Student: What surface does the binder cover? The target is the ribosomal processing cysteine protease Prp from Veillonellaceae, and the binder is an antibody Fv.

Target: MITVETWSKPEAFISKFRITGHAEAEDEQLGYDLVCASVSSIALTAAFGIKNVLHKQGVYKSDSGYLLVDLGKESDSYTEVIIQTMLNGLTEVQKQFPERIIMKNHRR

Starting design: VH: EVQLVESGGGLVQPGGSLRLSCAASGFSVDDDDMTWVRQAPGKGLEWVSVIFVGGLTSYADSVKGRFTISRHNSKNTLFLQMNSLRAEDTAVYYCAREEDFEGMDVWGQGTTVTVSS VL: DIQMTQSPSSLSASVGDRVTITCRASQSIHNYLNWYQQKPGKAPKLLIFAASSLHTGAPSRFSGSGSGTDFTLTISSLQPEDFATYYCQQDYEDLTYTFGQGTKLEIK

Co-folded model of the target and the binder:
Amino acid sequence: MITVETWSKPEAFISKFRITGHAEAEDEQLGYDLVCASVSSIALTAAFGIKNVLHKQGVYKSDSGYLLVDLGKESDSYTEVIIQTMLNGLTEVQKQFPERIIMKNHRR
Amino acid sequence: EVQLVESGGGLVQPGGSLRLSCAASGFSVDDDDMTWVRQAPGKGLEWVSVIFVGGLTSYADSVKGRFTISRHNSKNTLFLQMNSLRAEDTAVYYCAREEDFEGMDVWGQGTTVTVSS
Amino acid sequence: DIQMTQSPSSLSASVGDRVTITCRASQSIHNYLNWYQQKPGKAPKLLIFAASSLHTGAPSRFSGSGSGTDFTLTISSLQPEDFATYYCQQDYEDLTYTFGQGTKLEIK
Repeated sequence: MITVETWSKPEAFISKFRITGHAEAEDEQLGYDLVCASVSSIALTAAFGIKNVLHKQGVYKSDSGYLLVDLGKESDSYTEVIIQTMLNGLTEVQKQFPERIIMKNHRR
Repeated sequence: EVQLVESGGGLVQPGGSLRLSCAASGFSVDDDDMTWVRQAPGKGLEWVSVIFVGGLTSYADSVKGRFTISRHNSKNTLFLQMNSLRAEDTAVYYCAREEDFEGMDVWGQGTTVTVSS
Repeated sequence: DIQMTQSPSSLSASVGDRVTITCRASQSIHNYLNWYQQKPGKAPKLLIFAASSLHTGAPSRFSGSGSGTDFTLTISSLQPEDFATYYCQQDYEDLTYTFGQGTKLEIK
């Protein structure tokens, strides 16, 4: 199970996202490896776009089965484009594997 | 009125098993990260386990392989299955909710587990 | 694992005193640091999250500061109900939480 979480204040840009569950990809079930690879590629590309193309300061933490990007107050319309593009890509993976990906939007 | 109420504590022999329950009201246990934290008599707080939104779980090294955190949405209840209990597991066990990386903002009253021969 | 060390382990103070409690992380946790108050026989209560944000319902005499490895909880004017044990807790390390050992604040 892969969980994609985003955080935003009402009517504000997404300031944080977390993707968890990649650790189970080492399971013997081969279908899970393809989903984990797809999610990792999409999510890491988004994180690198924010960090290396937009040069945004923030927390960028990546480990087996865990990705966290916390932009704090660095989020803007450019980071939003990247994050929404990431979410669109993850949604397309979810359409093919609906039991493997959960999307949660935390609004406060 | 967000509330958490623990139950299922008691006296058990070393090597025994016990299942703790944490009934939630005012929110869904699926919507936030849910945790167990314990406190041995006269000691500090020790994190035990977490179940994240979406079901990923993690455990403190001291309980890994012996304890299992779970939740049931239809009962709006968090559980901690404790197996192979040891004397050092003696503690008050709290369940807690963490919303949005903003700390454990809701705690239960605690349930006491005593492991002695 | 990230270790959290509080200082002092205990202290005595009088009503009206300014009190400072420190917490040190063994590695950077950015601002992912929470403070809790616990009275004997009661569950902990959240005071401060994200190092410096006051939790709704916590008294304004409490404040938090710091980032990285060094954090401070300050009580500007100690009240009788503030005699308790205080804990810091990291919320940064992948899939784990760690509490400090606690600081017991006693009446002088």

Tutor: It covers a face made mostly of strands, where aromatic W7 and Y66 and aliphatic V59 and L68 lie among charged residues such as K16, R18, K61, D63, D70 and R108. The heavy chain starts around W7, R18 and R108, and the light chain around K61, Y66 and D70. Numbering is sequential along each chain. The structures are computed, and every verdict on binding comes from a prediction of the interface, not a measurement.

Student: What happens in the first trial, light D to A at position 94?

Tutor: It far outperforms the start in silico and becomes the template. In CDR-L3, D94 forms a salt bridge with the target's K61 but also sits near the like-charged D63. Alanine gives up both and still touches Y66, while heavy F52 gains contact with Y66 and heavy F101 with L68. Relief from repulsion may outweigh the lost bridge.

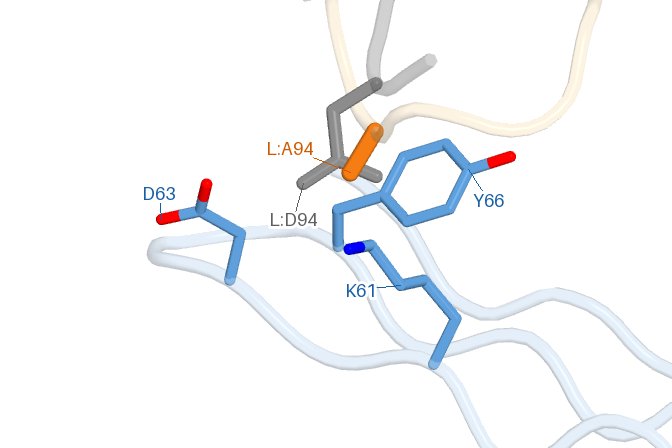
Light D to A at position 94 beside target K61, D63 and Y66, with the old side chain gray, the new one orange and the target blue. The close-ups each come from a single predicted structure, whose polar contacts are dashed; a bond that most other predictions lack is treated as absent in the text.

Student: Next come heavy D to E at position 30, heavy F to L at position 52 and light H to Q at position 55.

Tutor: This scores above the template, so all three carry forward. In CDR-H2, L52 keeps the phenylalanine's contact with target Y66 and adds R18. Heavy 30 goes from no stable contact to grazing K104, and light 55 has none either way. Heavy E99 also gains packing against R108, though heavy V53 loses a backbone hydrogen bond to T3. The leucine is a plausible contributor, but no change is isolated.

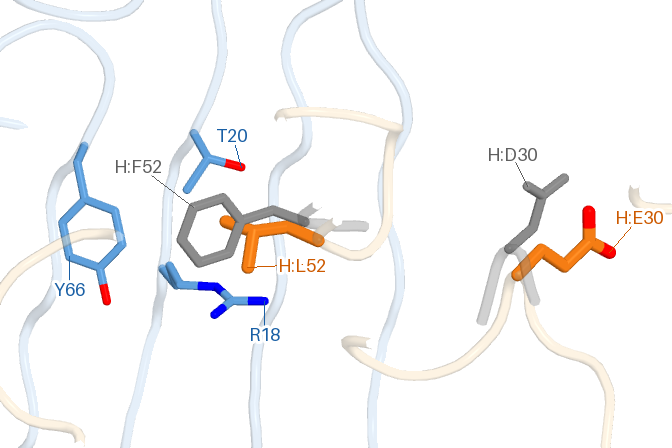
Heavy F to L at position 52 and D to E at position 30, with target R18, T20 and Y66.

Student: What about light Y to G at position 32 with light Y to K at position 92?

Tutor: The pair ranks far worse and is dropped. Y32 in CDR-L1 lies against target V59 and L68 and hydrogen-bonds to D70, while Y92 in CDR-L3 rests on V59 and K61. The variant cannot be placed reliably, perhaps because both rings leave the same patch.

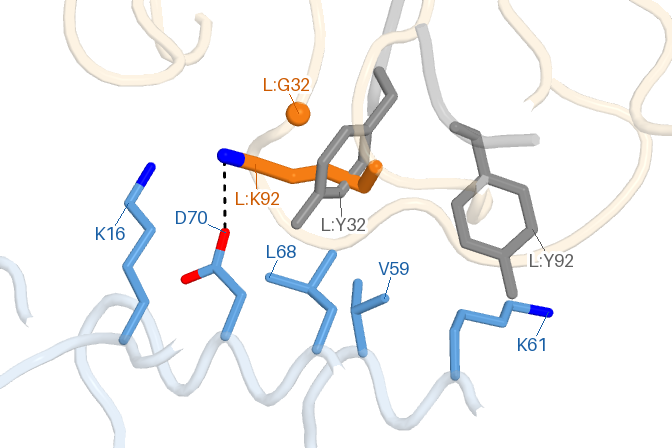
Light Y to G at position 32 and Y to K at position 92, with target V59, K61, L68 and D70.

Student: And heavy V to S at position 53 with heavy D to Q at position 100?

Tutor: That underperforms in silico, so the template stays. D100 in CDR-H3 packs against target W7 and R108, with a hydrogen bond to the first and a salt bridge to the second. Glutamine touches W7 and R18 but makes neither bond. Serine trades the valine's contact with E5 for glancing ones with T3 and K104, and heavy D31 loses its bridge to K104. Any of these losses could matter.

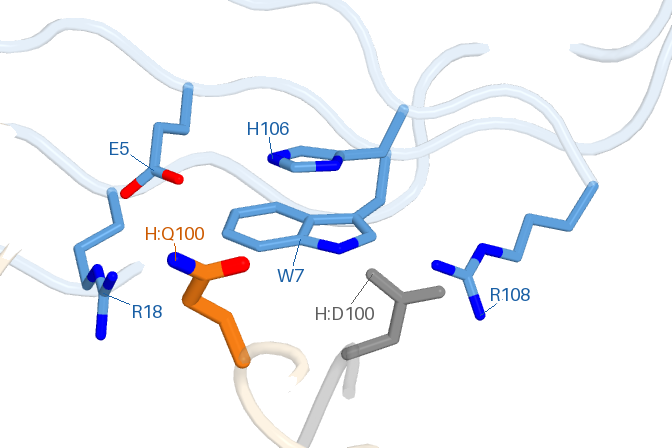
Heavy D to Q at position 100, with target W7, R18 and R108.

Student: How do heavy D to A at position 100 and light E to R at position 93 fare?

Tutor: They score far below the template and are discarded. Alanine still touches target W7 but has no polar side chain to bond with it or R108. Light 93 only brushes K61 before and after, and heavy V53 shifts from E5 to T3. The missing bonds are a likely cost, though the arginine may contribute.

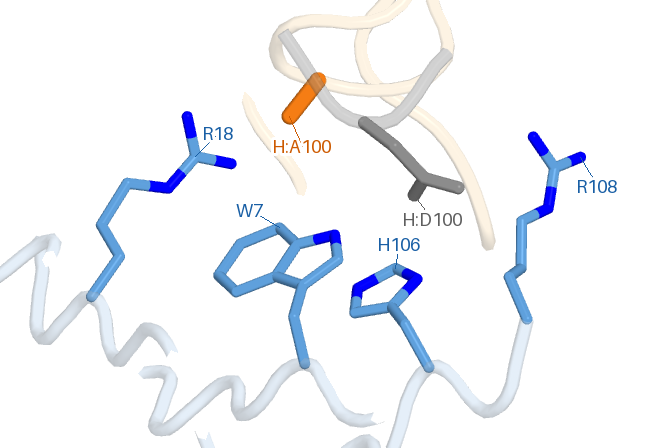
Heavy D to A at position 100, with target W7, H106 and R108.

Student: Now heavy G to D at position 54 and heavy E to F at position 99.

Tutor: These are predicted to destabilize the complex greatly, and neither is kept. G54 in CDR-H2 skims target M1, T3 and I102, and E99 in CDR-H3 forms a salt bridge with R108. No trustworthy arrangement emerges afterward. Aspartate may crowd a spot suited to glycine, and phenylalanine cannot pair with a charge.

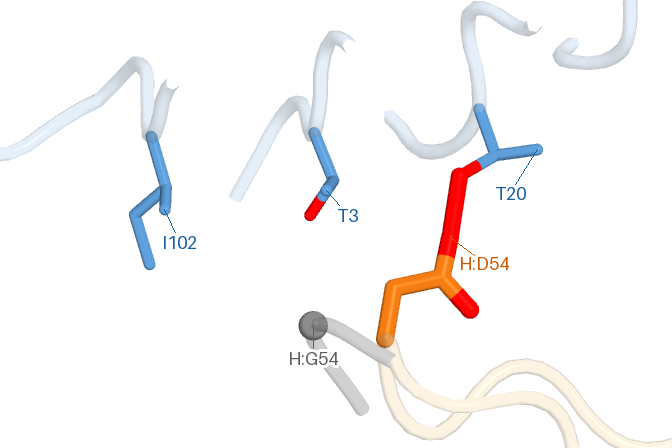
Heavy G to D at position 54, with target T3, T20 and I102.

Student: What of heavy D to E at position 31 and heavy D to Y at position 100?

Tutor: The variant ranks far worse, leaving the template in place. In CDR-H1, E31 keeps the backbone hydrogen bond to target K104 but loses the salt bridge, despite having the same charge. Y100 lies against W7 and H106 without the aspartate's bonds to W7 and R108. Ring packing apparently does not repay the combined losses.

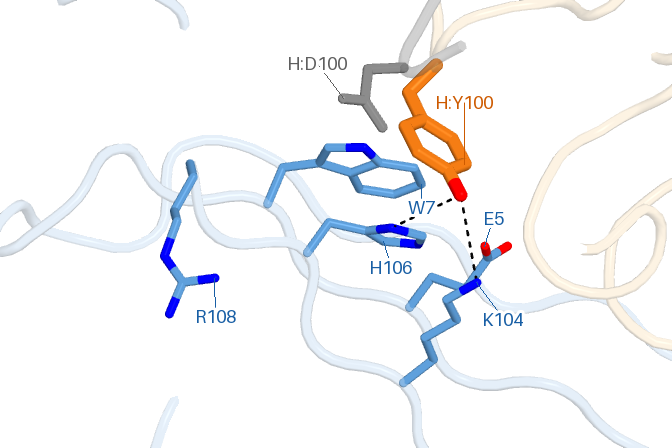
Heavy D to Y at position 100, with target W7, H106 and R108.

Student: Then heavy F to W at position 101, with light Y to K at position 92?

Tutor: This is computed to be strongly unfavorable and is set aside. F101 in CDR-H3 nestles among target W7, K16, R18 and L68, and tryptophan keeps all but K16. Light K92 loses the tyrosine's hold on V59 and K61 and brings positive charge near R18, where repulsion is plausible.

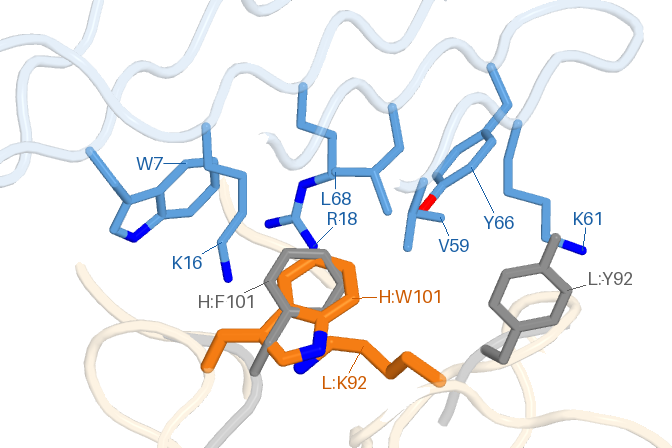
Heavy F to W at position 101 and light Y to K at position 92, with target W7, K16, R18, K61 and L68.

Student: What follows from heavy E to Y at position 99 and light A to D at position 94?

Tutor: It ranks about level with the template, which stays. Y99 keeps the contact with target R108 without the salt bridge. D94 again bridges to K61 and sits near D63, while light Y92 loses V59 and gains a backbone hydrogen bond to K61. Since alanine fares so much better than D94 earlier, the tyrosine may be offsetting a cost.

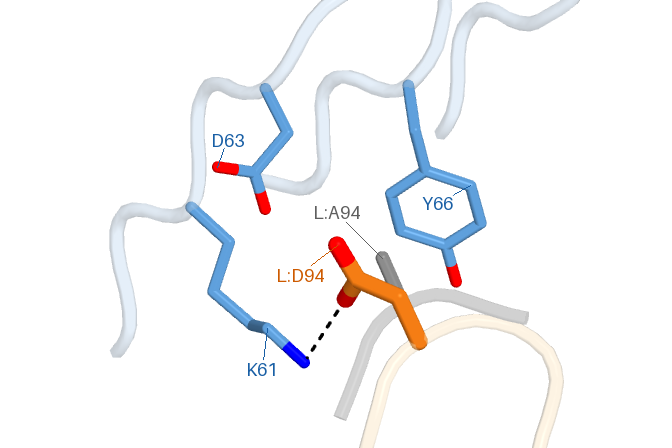
Light A to D at position 94, with target K61, D63 and Y66.

Student: And heavy E to Y at position 99 with heavy D to N at position 100?

Tutor: It outperforms the template in silico and replaces it. Both salt bridges to target R108 go, but Y99 spreads across W7, H106 and R108. N100 stays against W7 and hydrogen-bonds to K16, including through backbone. Elsewhere, heavy F101 leaves W7, light Y92 leaves V59, and heavy R97 comes near the like-charged R108. Aromatic packing and new hydrogen bonds together seem to outweigh these costs, so charge is not essential at either position.

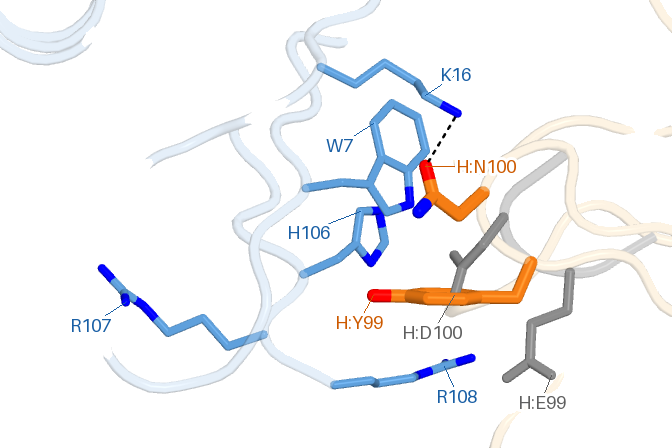
Heavy E to Y at position 99 and D to N at position 100, with target W7, K16, H106 and R108.

Student: How about heavy E to Y at position 30 and light Y to G at position 32?

Tutor: The result scores far below the template and goes no further. Heavy Y30 loses a marginal touch on target K104, and light G32 loses V59, L68 and D70. The binder shifts, taking heavy L52 off R18 and heavy Y99 off W7. This suggests that light Y32 helps anchor it.

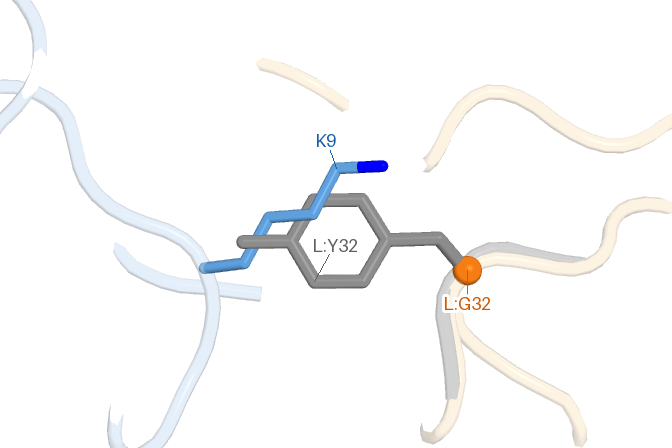
Light Y to G at position 32, with target K9 and the old binder laid onto the new pose.

Student: Next are heavy D to W at position 33 and light Y to F at position 32.

Tutor: They rank far worse, and the template holds. D33 in CDR-H1 forms a salt bridge with target R18, though it lies near the acidic E5. Tryptophan cannot make that bridge, and phenylalanine lacks the hydroxyl for bonding to D70. The variant has no dependable placement, and this trial cannot separate the two effects.

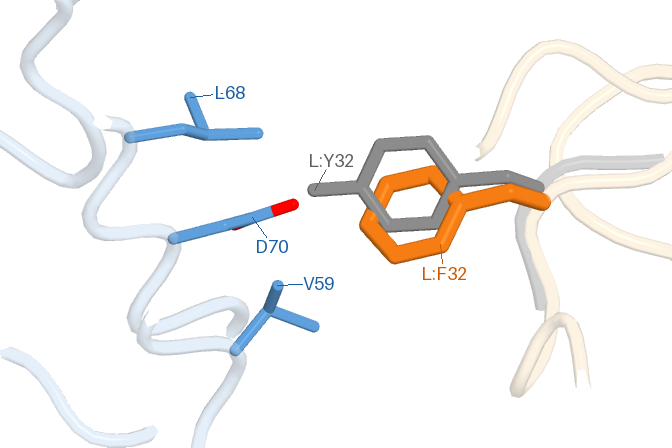
Light Y to F at position 32, laid onto the earlier pose beside target V59, L68 and D70.

Student: What about heavy Y to A at position 99 and light Y to D at position 32?

Tutor: The pair is predicted to destabilize the complex severely and is dropped. Its position on the target becomes uncertain. Alanine removes the ring covering W7, H106 and R108, while aspartate removes the one on V59 and L68 and would probably repel D70.

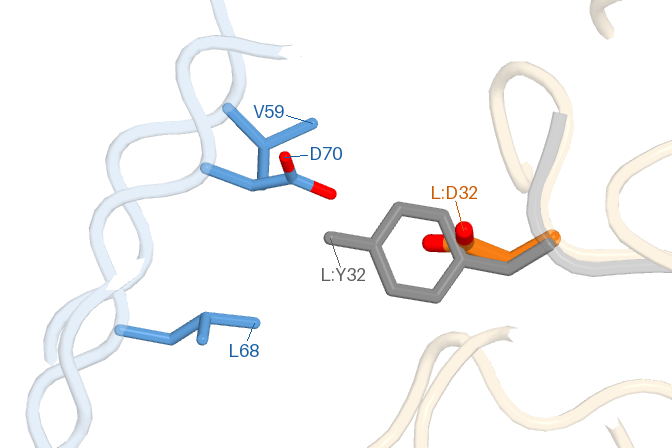
Light Y to D at position 32, laid onto the earlier pose beside target V59, L68 and D70.

Student: And heavy D to W at position 33 by itself?

Tutor: It underperforms badly in silico, again with no reliable placement, and is not kept. Losing the bridge to target R18, adding bulk, or both could explain that. Since this change suffices alone, its earlier pairing says little about phenylalanine at light 32.

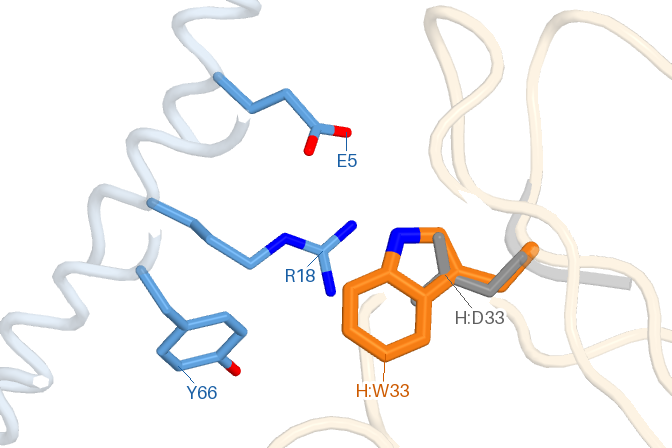
Heavy D to W at position 33, laid onto the earlier pose beside target E5, R18 and Y66.

Student: How do heavy L to Y at position 56 and light Y to Q at position 92 do?

Tutor: They score far below the template, which remains. In CDR-H2, tyrosine touches target T20 just as leucine does, so contacts reveal little there. Light Q92 only grazes K61, where the ring rests firmly, and light A94 loses Y66. A loosened CDR-L3 may be responsible.

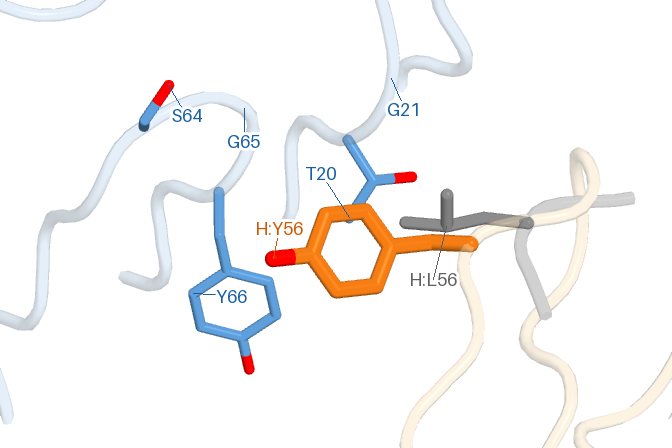
Heavy L to Y at position 56, with target T20, G21 and Y66.

Student: Then heavy F to K at position 101 and light Y to R at position 32?

Tutor: This is computed to be highly unfavorable and is discarded. The model finds no convincing fit. Lysine would put positive charge where F101 lies against target K16, R18 and L68. Arginine could in principle pair with D70, but may cover V59 and L68 less well than a ring.

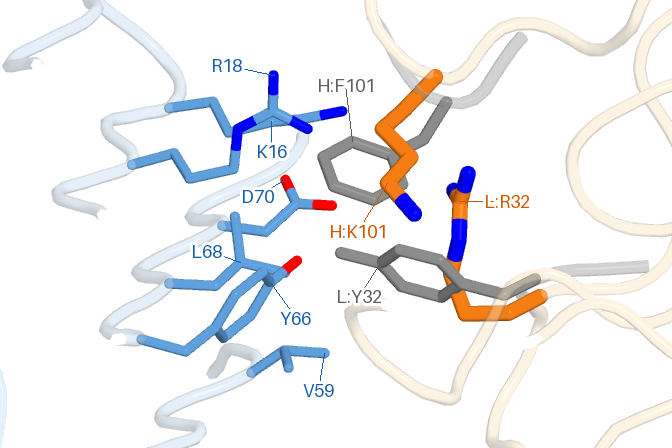
Heavy F to K at position 101 and light Y to R at position 32, laid onto the earlier pose beside target K16, R18, L68 and D70.

Student: What about heavy L to I at position 52 and heavy V to P at position 53?

Tutor: The variant ranks better and becomes the template. Isoleucine keeps the leucine's contact with target R18 and adds T20. Proline touches E5 and K104 as valine does. Closer packing or a stiffer CDR-H2 could explain the gain, but neither change is tested alone.

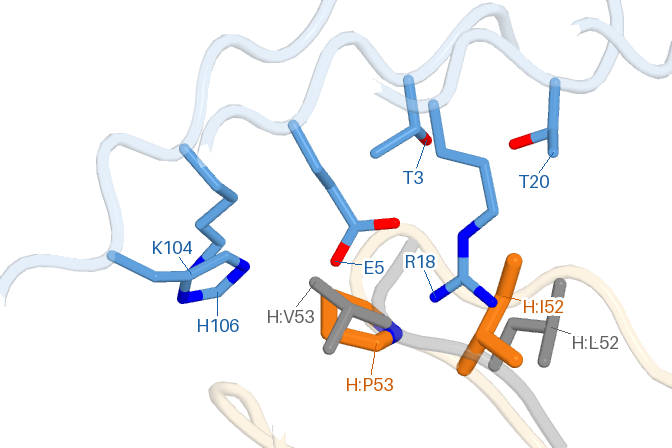
Heavy L to I at position 52 and V to P at position 53, with target E5, R18, T20 and K104.

Student: Which design is best overall?

Tutor: This latest template, which ranks far better than the start and has a confidently predicted interface. It carries heavy E30, I52, P53, Y99 and N100, and light Q55 and A94.

Final design: VH: EVQLVESGGGLVQPGGSLRLSCAASGFSVEDDDMTWVRQAPGKGLEWVSVIIPGGLTSYADSVKGRFTISRHNSKNTLFLQMNSLRAEDTAVYYCAREYNFEGMDVWGQGTTVTVSS VL: DIQMTQSPSSLSASVGDRVTITCRASQSIHNYLNWYQQKPGKAPKLLIFAASSLQTGAPSRFSGSGSGTDFTLTISSLQPEDFATYYCQQDYEALTYTFGQGTKLEIK

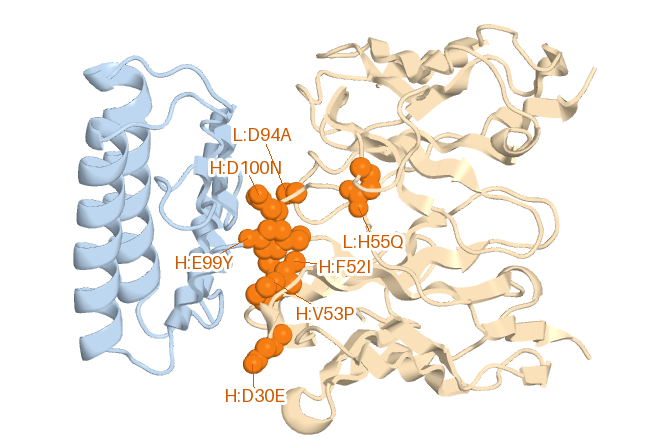
The whole final complex, with the target pale blue, the binder pale orange and side chains that differ from the start as orange spheres.

Student: So what does this target want from a binder?

Tutor: The predictions favor aromatic rings at several anchors: heavy Y99 over target W7, H106 and R108, heavy F101 against K16, R18 and L68, light Y32 on V59 and L68 with a bond to D70, and light Y92 on K61. Alongside Y99, they favor asparagine at heavy 100 to hydrogen-bond with K16. Aspartates at heavy 31, 32 and 33 pair with K104, R108 and R18. Compact nonpolar side chains suit heavy 52 and 53, facing R18, T20, E5 and K104, and light 94, facing Y66.

The clearest things to avoid, each from a single change, are tryptophan at heavy 33 and aspartate at light 94 near target D63. On the less certain evidence of paired changes, the predictions also disfavor removing the anchoring rings, putting lysine near R18, and leaving heavy 100 without hydrogen bonds.